# Substitutions in a minibinder against a putative pre-16S rRNA nuclease

The target is a bacterial putative pre-16S rRNA nuclease.

Target sequence: MAATRILALDPGTKRIGVALSDELGWTAQPLETFERKFLGADIAHIKELILRHEVREVVVGMPVQMSGRVGPAAQSAQQFLDALQAAVGIPVVAWDERLTTKAAEQMLIEADVSRKKRKGAVDRVAAALLLKSYLEHLSSLQPAADNPAPDEA

Starting binder sequence: SIKEFIKMAAKLLKDGKFNVDKFLKFAEKEMKKEGMEKLFKSIAKQLKEAEEAEDPENGILIVLIVVATDKKLEKAMMKALKKLKKEAEQ

The predicted pose of the binder on its target:
Amino acid sequence: MAATRILALDPGTKRIGVALSDELGWTAQPLETFERKFLGADIAHIKELILRHEVREVVVGMPVQMSGRVGPAAQSAQQFLDALQAAVGIPVVAWDERLTTKAAEQMLIEADVSRKKRKGAVDRVAAALLLKSYLEHLSSLQPAADNPAPDEA
Amino acid sequence: SIKEFIKMAAKLLKDGKFNVDKFLKFAEKEMKKEGMEKLFKSIAKQLKEAEEAEDPENGILIVLIVVATDKKLEKAMMKALKKLKKEAEQ
């Protein structure tokens, strides 16, 4: 039972932000940002990350509301999710990415990070915040106990 | 507060006064008091990996930002950061 980590993906139009949990599921590590090429290449890179980091589950950021309309952005996001689920033999979960990009941008502005450096950093921080939110959700499903405090944010 | 933590960490990094090994020594002491030894090892690995990356200043900062969004971790990390800042001022 080596596969214990959760991989989070924050897919944008040009780039995908990546975050990775620790083996205990307590922290979200901002891992990398990679540029999108085409669906097959993007998925191949994700599969390599899954193998390298012994990932058990993938969380994919999805907009909360697609307004109920089917537009090119909504179709593209669903196509990515469907293709990823078909290509990997582990669970893929869509998760609410609302506000994570805004929060990430604001924190980096607070840190006085230049606009150039913010682009790649925003994606990674946003992916990590997405993952942290998911980990907190998983922790809230446990019985009330002496659970470590990181899940109470 | 997380804002105070972010500003202090960013300044130490920008000024070249953030020594990862020293920060980790202080952080280890604070986290062992709270029984978070395994969690400390994970965070230490993340910071050492960020230190070896192409843009260490930015990489270290974003790890610290994400860790500080957890209130319990922020408390321990803030104590460690304050000790690091005090040592750097001497």

All structures and binding outcomes here are computed predictions, and none comes from an experiment.

## K14R and D70N

Binder K14, in helix 1, forms a salt bridge with target D112, while binder loop residue D70 grazes target K132. Looking at K14R with D70N, the predicted binding verdict is unfavorable, and the starting design remains the incumbent.

R14 makes no lasting contact, and N70 hydrogen-bonds to the backbone of target W26. Because the substitutions arrive together, neither can be assigned the loss.

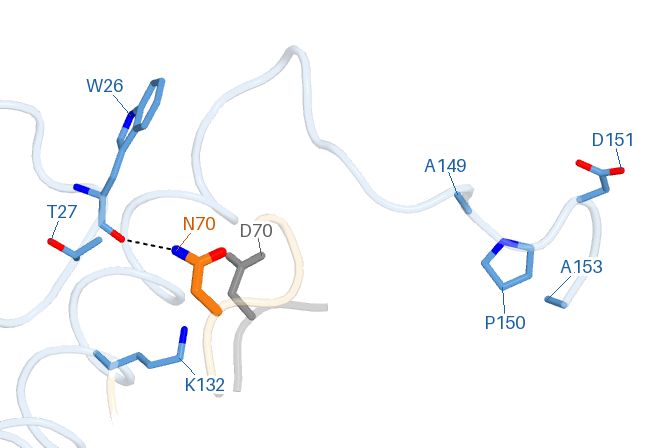
Binder D70N near target W26, K132 and D151, with the old side chain in gray, the new one in orange and target residues in blue. These views use one predicted model apiece and draw its polar contacts as dashes; only those that persist from model to model count as bonds in the text.

## V66M

Binder V66, in helix 4, rests against target P30 and A128. Once V66M is considered, binding is expected to decrease sharply relative to the incumbent, so valine stays.

M66 keeps both partners and reaches target L129, but binder E49 loses its hydrogen bond to target Q29. The longer side chain may overfill the site and shift the binder.

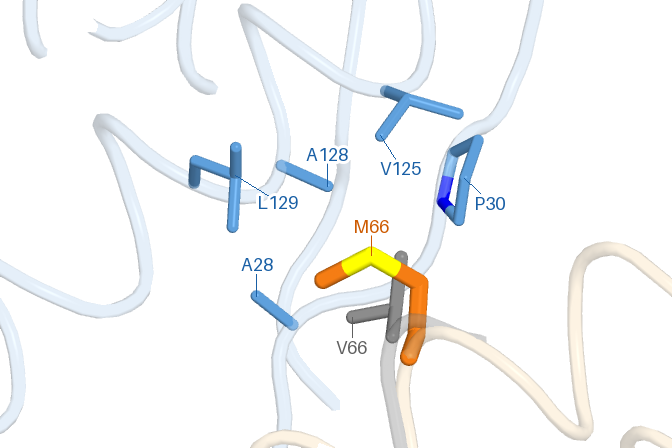
Binder V66M beside target P30, A128 and L129.

## I2K

Binder I2, in helix 1, only brushes target M107. Compared with the incumbent, I2K produces roughly equivalent predicted binding and is not kept.

K2 is just as marginal against M107. Binder I65 gains contact with target L108, while binder I6 and K7 lose their contacts with target E110, including the K7 salt bridge. Position 2 is probably too peripheral to matter much.

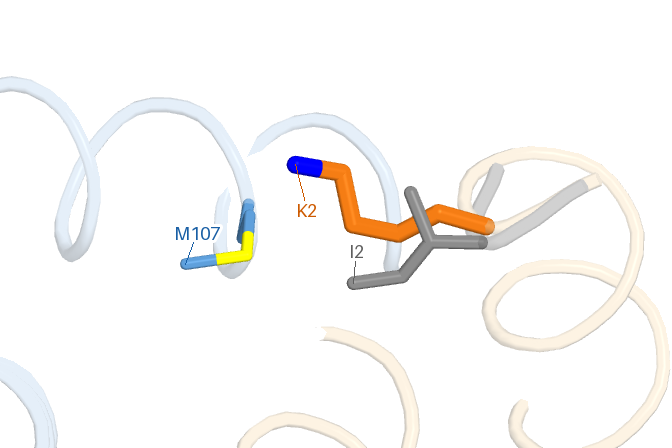
Binder I2K near target M107.

## Q46T

Binder Q46, in helix 3, hydrogen-bonds to target T27 and lies against target Q29. As a result of Q46T, much predicted affinity is lost, and glutamine stays.

Binder T46 and S42 both hydrogen-bond to target Q29, but the bond to T27 disappears. Binder E49 also loses target Q29, and binder I6 loses target E110. Threonine is likely too short to sustain the original polar network.

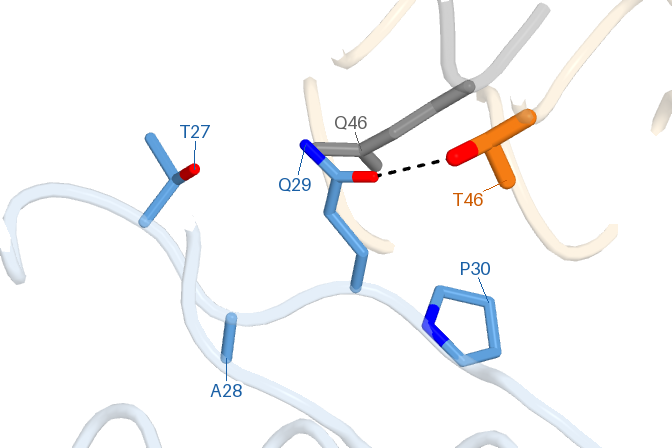
Binder Q46T alongside target T27, A28, Q29 and P30.

## I62R

Binder I62, in helix 4, sits against target P30, A121 and V125. With I62R, predicted binding weakens greatly, and the incumbent stands.

The variant cannot be placed reliably on the target, so its contacts are unknown. A bulky, positive side chain may be unwelcome so near target R124.

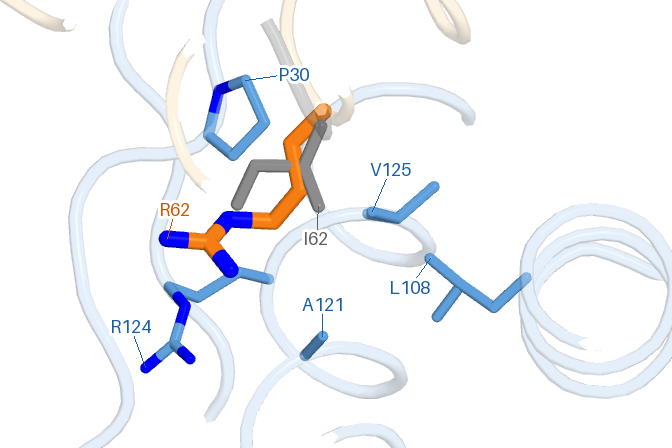
Binder I62R with target P30, A121, R124 and V125.

## D70V

Binder loop residue D70 makes only glancing contact with target K132. Looking at D70V, the computed binding verdict is strongly unfavorable, so aspartate stays.

No dependable binding geometry emerges to explain the loss. Aspartate may support the loop's shape, or suit the nearby positive charge, in a way valine cannot.

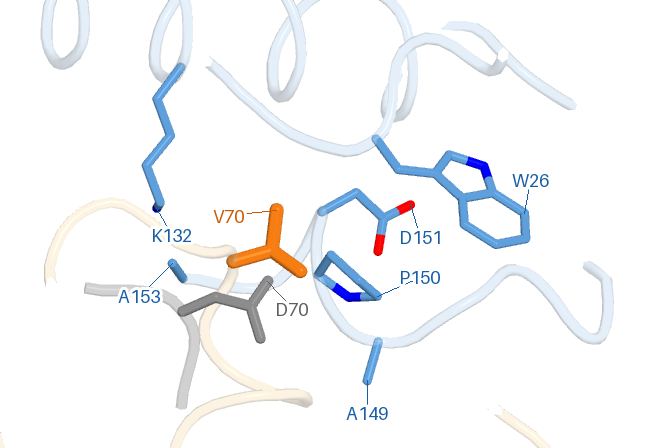
Binder D70V, overlaid on the earlier design's pose, near target W26, K132 and D151.

## V66L

In the incumbent, binder V66 lies between helix 4 and target P30 and A128. Once V66L is considered, binding is expected to fall far below that of the incumbent, and the variant is dropped.

Its placement on the target is too uncertain to show contacts. Leucine and methionine are both hydrophobic and both larger than valine, which suggests that size or shape limits this site.

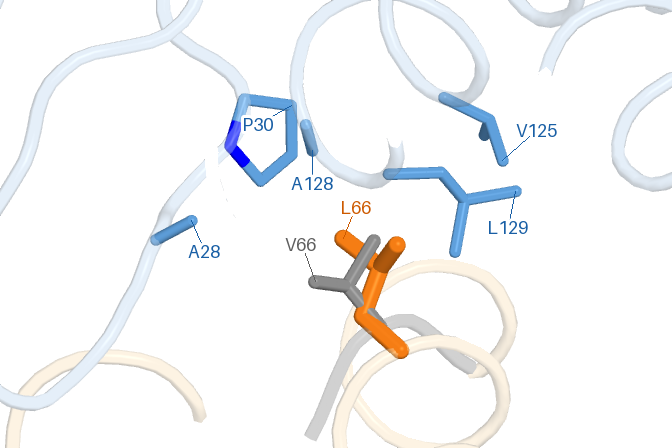
Binder V66L with target P30, V125, A128 and L129.

## S42I

Binder S42, in helix 3, scarcely reaches target D22 and T27. Compared with the incumbent, S42I produces tighter predicted binding, and this variant becomes the incumbent.

I42 now settles against both residues. The larger, nonpolar side chain probably fills space that serine leaves open beside this target loop.

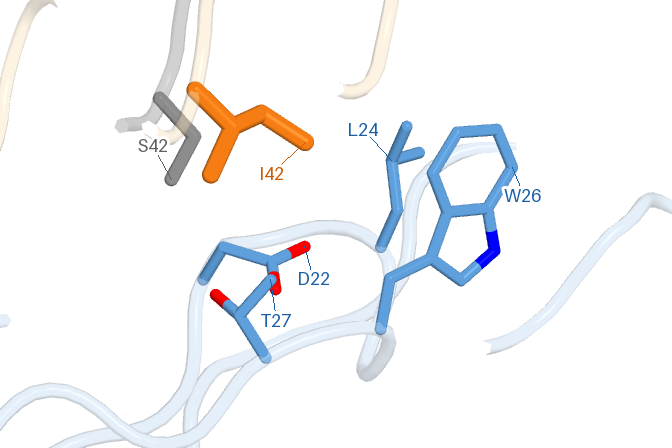
Binder S42I beside target D22, L24, W26 and T27.

## K14E

In the new incumbent, binder K14 only skims target D112. As a result of K14E, a large amount of predicted affinity is lost, so lysine stays.

E14 finds no stable partner. In helix 4, binder I62 loses contact with target R124, and binder V63 with target P30. Repulsion between glutamate and the acidic D112 plausibly disturbs how the binder sits.

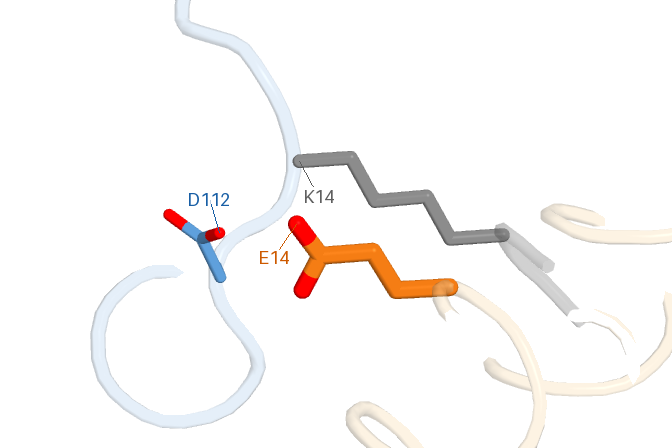
Binder K14E near target D112.

## K7H and K45D

Binder K7, in helix 1, touches target E110 only lightly in the incumbent, and binder K45, in helix 3, lies near the similarly charged target R5. With K7H and K45D, predicted binding improves, and both are carried forward.

H7 stays at the margin of E110, and D45 has no persistent contact. Relief of the repulsion with R5 is a plausible reason, but this variant cannot divide the credit between the substitutions.

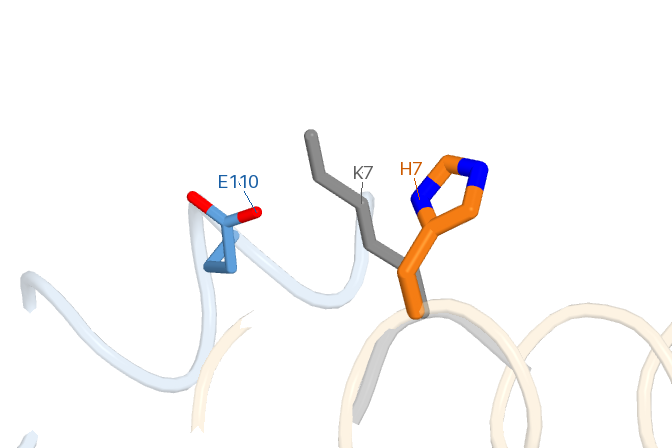
Binder K7H near target E110.

## I62E

Binder I62 now contacts target P30, R124 and V125 from helix 4. Looking at I62E, the predicted binding verdict is favorable, and E62 joins the incumbent.

E62 lies against target P30, A121 and V125 and forms a salt bridge with R124. Binder I65 gains target L108, while binder V63 loses target P30. Glutamate's carbon chain seems to preserve the packing while its carboxylate pairs with the arginine. The same charge argument fits the poor result for I62R.

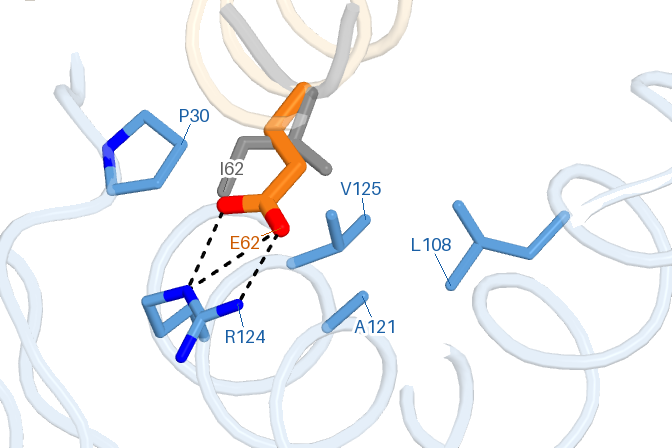
Binder I62E among target P30, L108, A121, R124 and V125.

## K38M

Binder K38, in helix 3, leans on target L24 and W26. Once K38M is considered, binding is expected to stay about level with the incumbent, which keeps lysine.

M38 holds W26 but not L24, and binder T69 loses contact with target K132. Either long side chain can apparently cover the tryptophan, with or without a charge.

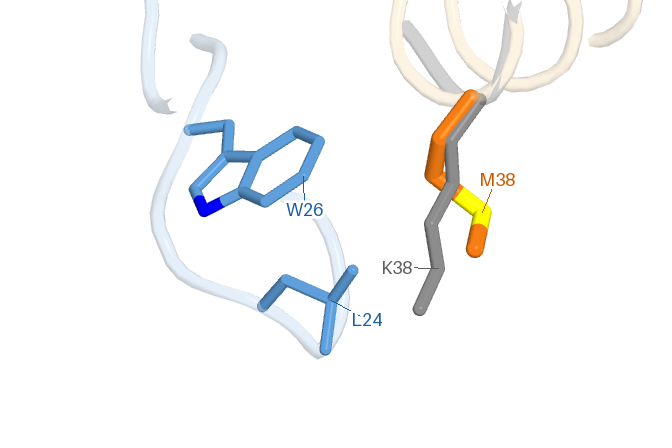
Binder K38M beside target L24 and W26.

## I42M

Binder I42, in helix 3, now fits against target D22, W26 and T27. Compared with the incumbent, I42M produces nearly equivalent modelled binding, so isoleucine stays.

M42 keeps those partners and adds target L24. The site seems to accept either hydrophobic shape, with no evident benefit from the extra reach.

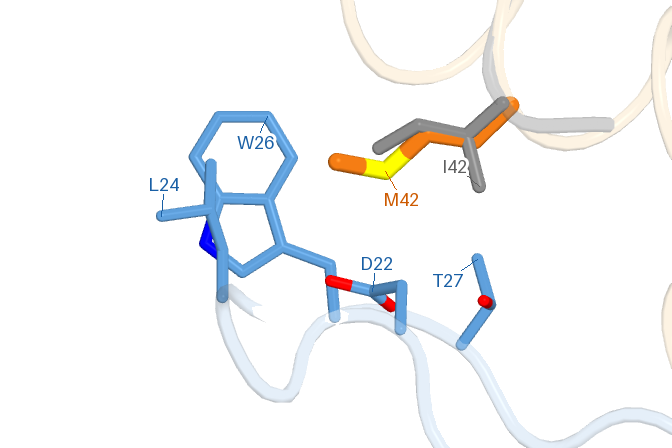
Binder I42M with target D22, L24, W26 and T27.

## D70V on the updated incumbent

Binder loop residue D70 now lies at the fringe of target K132 and D151. As a result of D70V, predicted affinity is lost, though less severely than before, and aspartate is retained.

This time V70 is seen resting on target K132, P150 and D151, and binder I2 gains contact with target M107. These added contacts do not explain the decline, which again hints at a role for aspartate's charge or its effect on the loop.

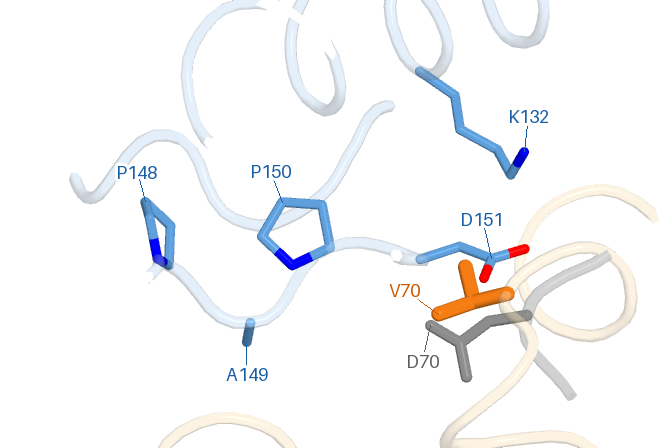
Binder D70V near target K132, P150 and D151.

## E62L and D70E

Binder E62 pairs with target R124 and contacts target P30, A121 and V125, while binder D70 grazes target K132 and D151. With E62L and D70E, predicted binding weakens greatly, and neither is kept.

L62 retains only A121 and V125. E70 meets K132 but also approaches the negative target E136. Binder K38 loses target L24, and binder I65 loses target L108. The missing salt bridge and the new repulsion may both contribute.

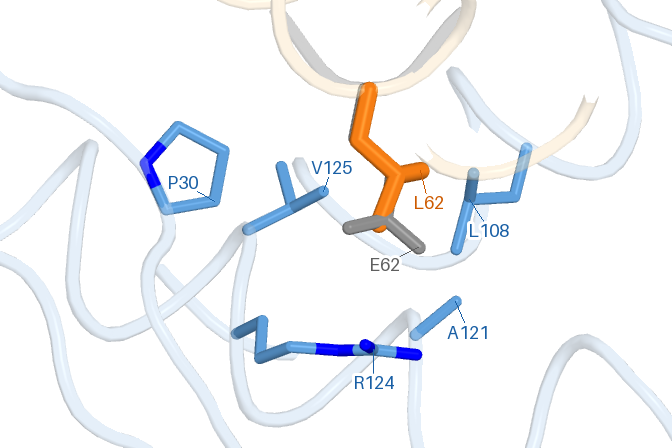
Binder E62L among target P30, A121, R124 and V125.

## H7N and N58W

Binder H7, in helix 1, brushes target E110, and binder N58, in helix 4, just reaches target V113, K117 and A121. Looking at H7N with N58W, the computed binding verdict is unfavorable, and the incumbent stands.

N7 remains marginal, while W58 lies against V113 and K117. Binder I2 gains target M107, but binder I6 loses target E110 and binder L61 loses target A111. The bulky ring may displace neighboring packing, although its effect is not separated from that of H7N.

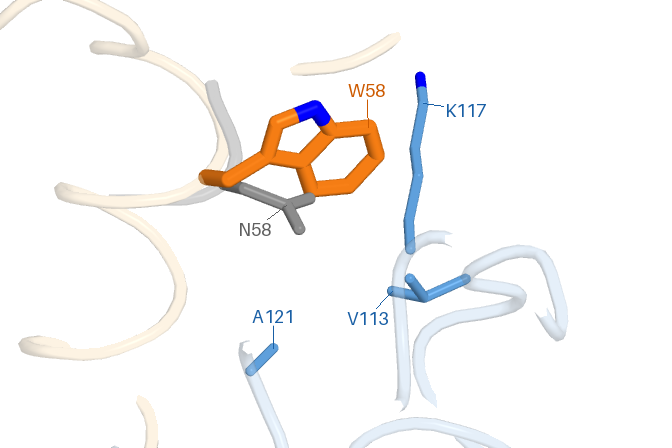
Binder N58W beside target V113, K117 and A121.

## K14V

In this incumbent, binder K14 forms both a salt bridge with target D112 and a hydrogen bond to its backbone. Once K14V is considered, binding is expected to stay roughly level with the incumbent, and lysine remains.

V14 makes no lasting contact, and binder I2 gains target M107. The bonds to D112 thus appear dispensable, so the K14E penalty more likely reflects an added negative charge than a missing lysine.

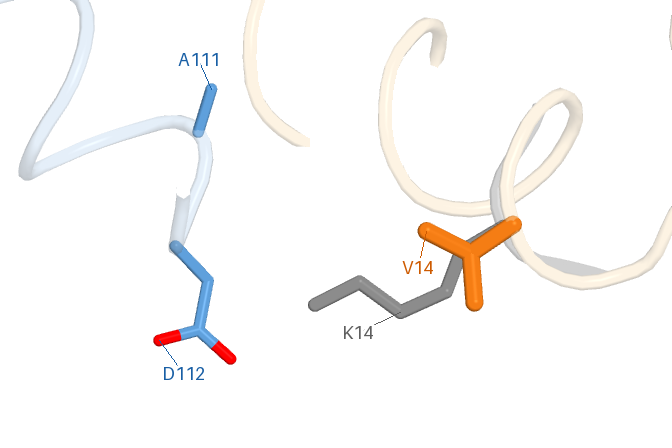
Binder K14V near target A111 and D112.

## D45K and E62L

Binder D45, in helix 3, has no regular target partner, while binder E62 bridges to target R124 and rests on target P30, A121 and V125. Compared with the incumbent, D45K with E62L produces looser predicted binding, and neither is adopted.

K45 also lacks a partner. L62 contacts P30, A121, R124 and V125 but cannot form the salt bridge, and binder I65 loses target L108. Loss of that charge pair fits the other results at position 62, though the restored lysine may contribute.

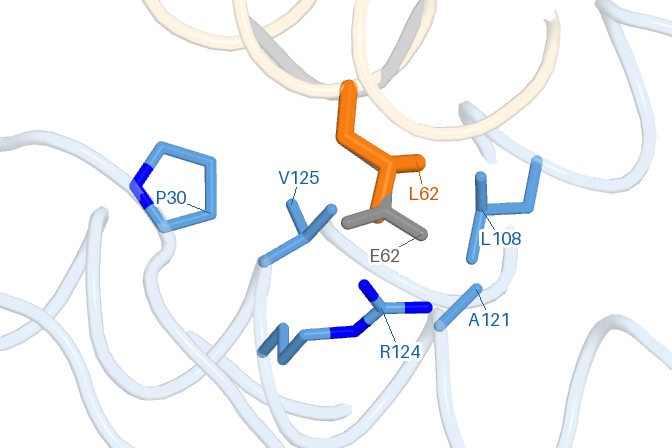
Binder E62L with target P30, L108, A121, R124 and V125.

## The resulting design

The best design carries K7H, S42I, K45D and I62E. Its predicted binding is far better than that of the starting design, and its interface is modelled with confidence.

Final binder sequence: SIKEFIHMAAKLLKDGKFNVDKFLKFAEKEMKKEGMEKLFKIIADQLKEAEEAEDPENGILEVLIVVATDKKLEKAMMKALKKLKKEAEQ

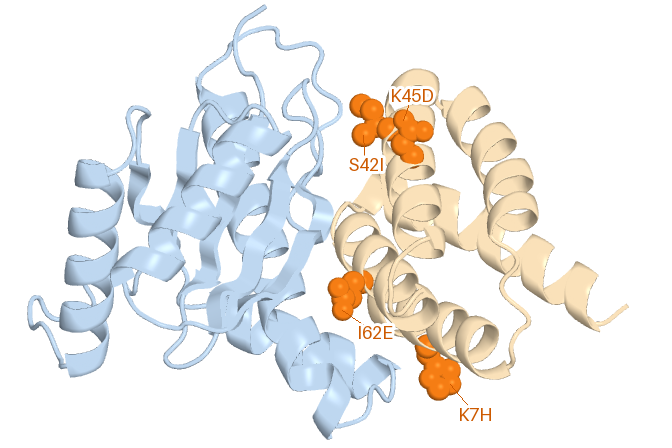
The whole final complex, with the target in pale blue, the binder in pale orange and side chains that differ from the start as orange spheres.

## What this target wants from a binder

The predictions favor a largely nonpolar face on binder helix 4, where L61, I65, V66 and T69 cover target P30, M107, L108, A111, A128 and K132. Binder position 66 favors compact valine, with large penalties for leucine and methionine. Binder position 62 does best with glutamate, which both packs and pairs with target R124. Arginine fares badly there, and both variants containing leucine lose ground.

On binder helix 3, the predictions favor isoleucine or methionine at position 42, against target D22, W26 and T27, with binder K38 and L39 also covering W26. Binder Q46 and E49 supply hydrogen bonds to target T27 and Q29, and shortening Q46 to threonine is costly. Binder D45 is favored together with H7, though neither is tested alone.

Binder helix 1 lays K3, I6 and A10 over target M107, E110 and A111, and binder loop residue D55 pairs with target K117. Binder position 14 tolerates valine, but glutamate is best avoided so near target D112. Binder position 70 is best left as aspartate despite its slight contact. Added contact alone is a poor guide, since V66M and D70V both touch more target residues and both lower predicted binding.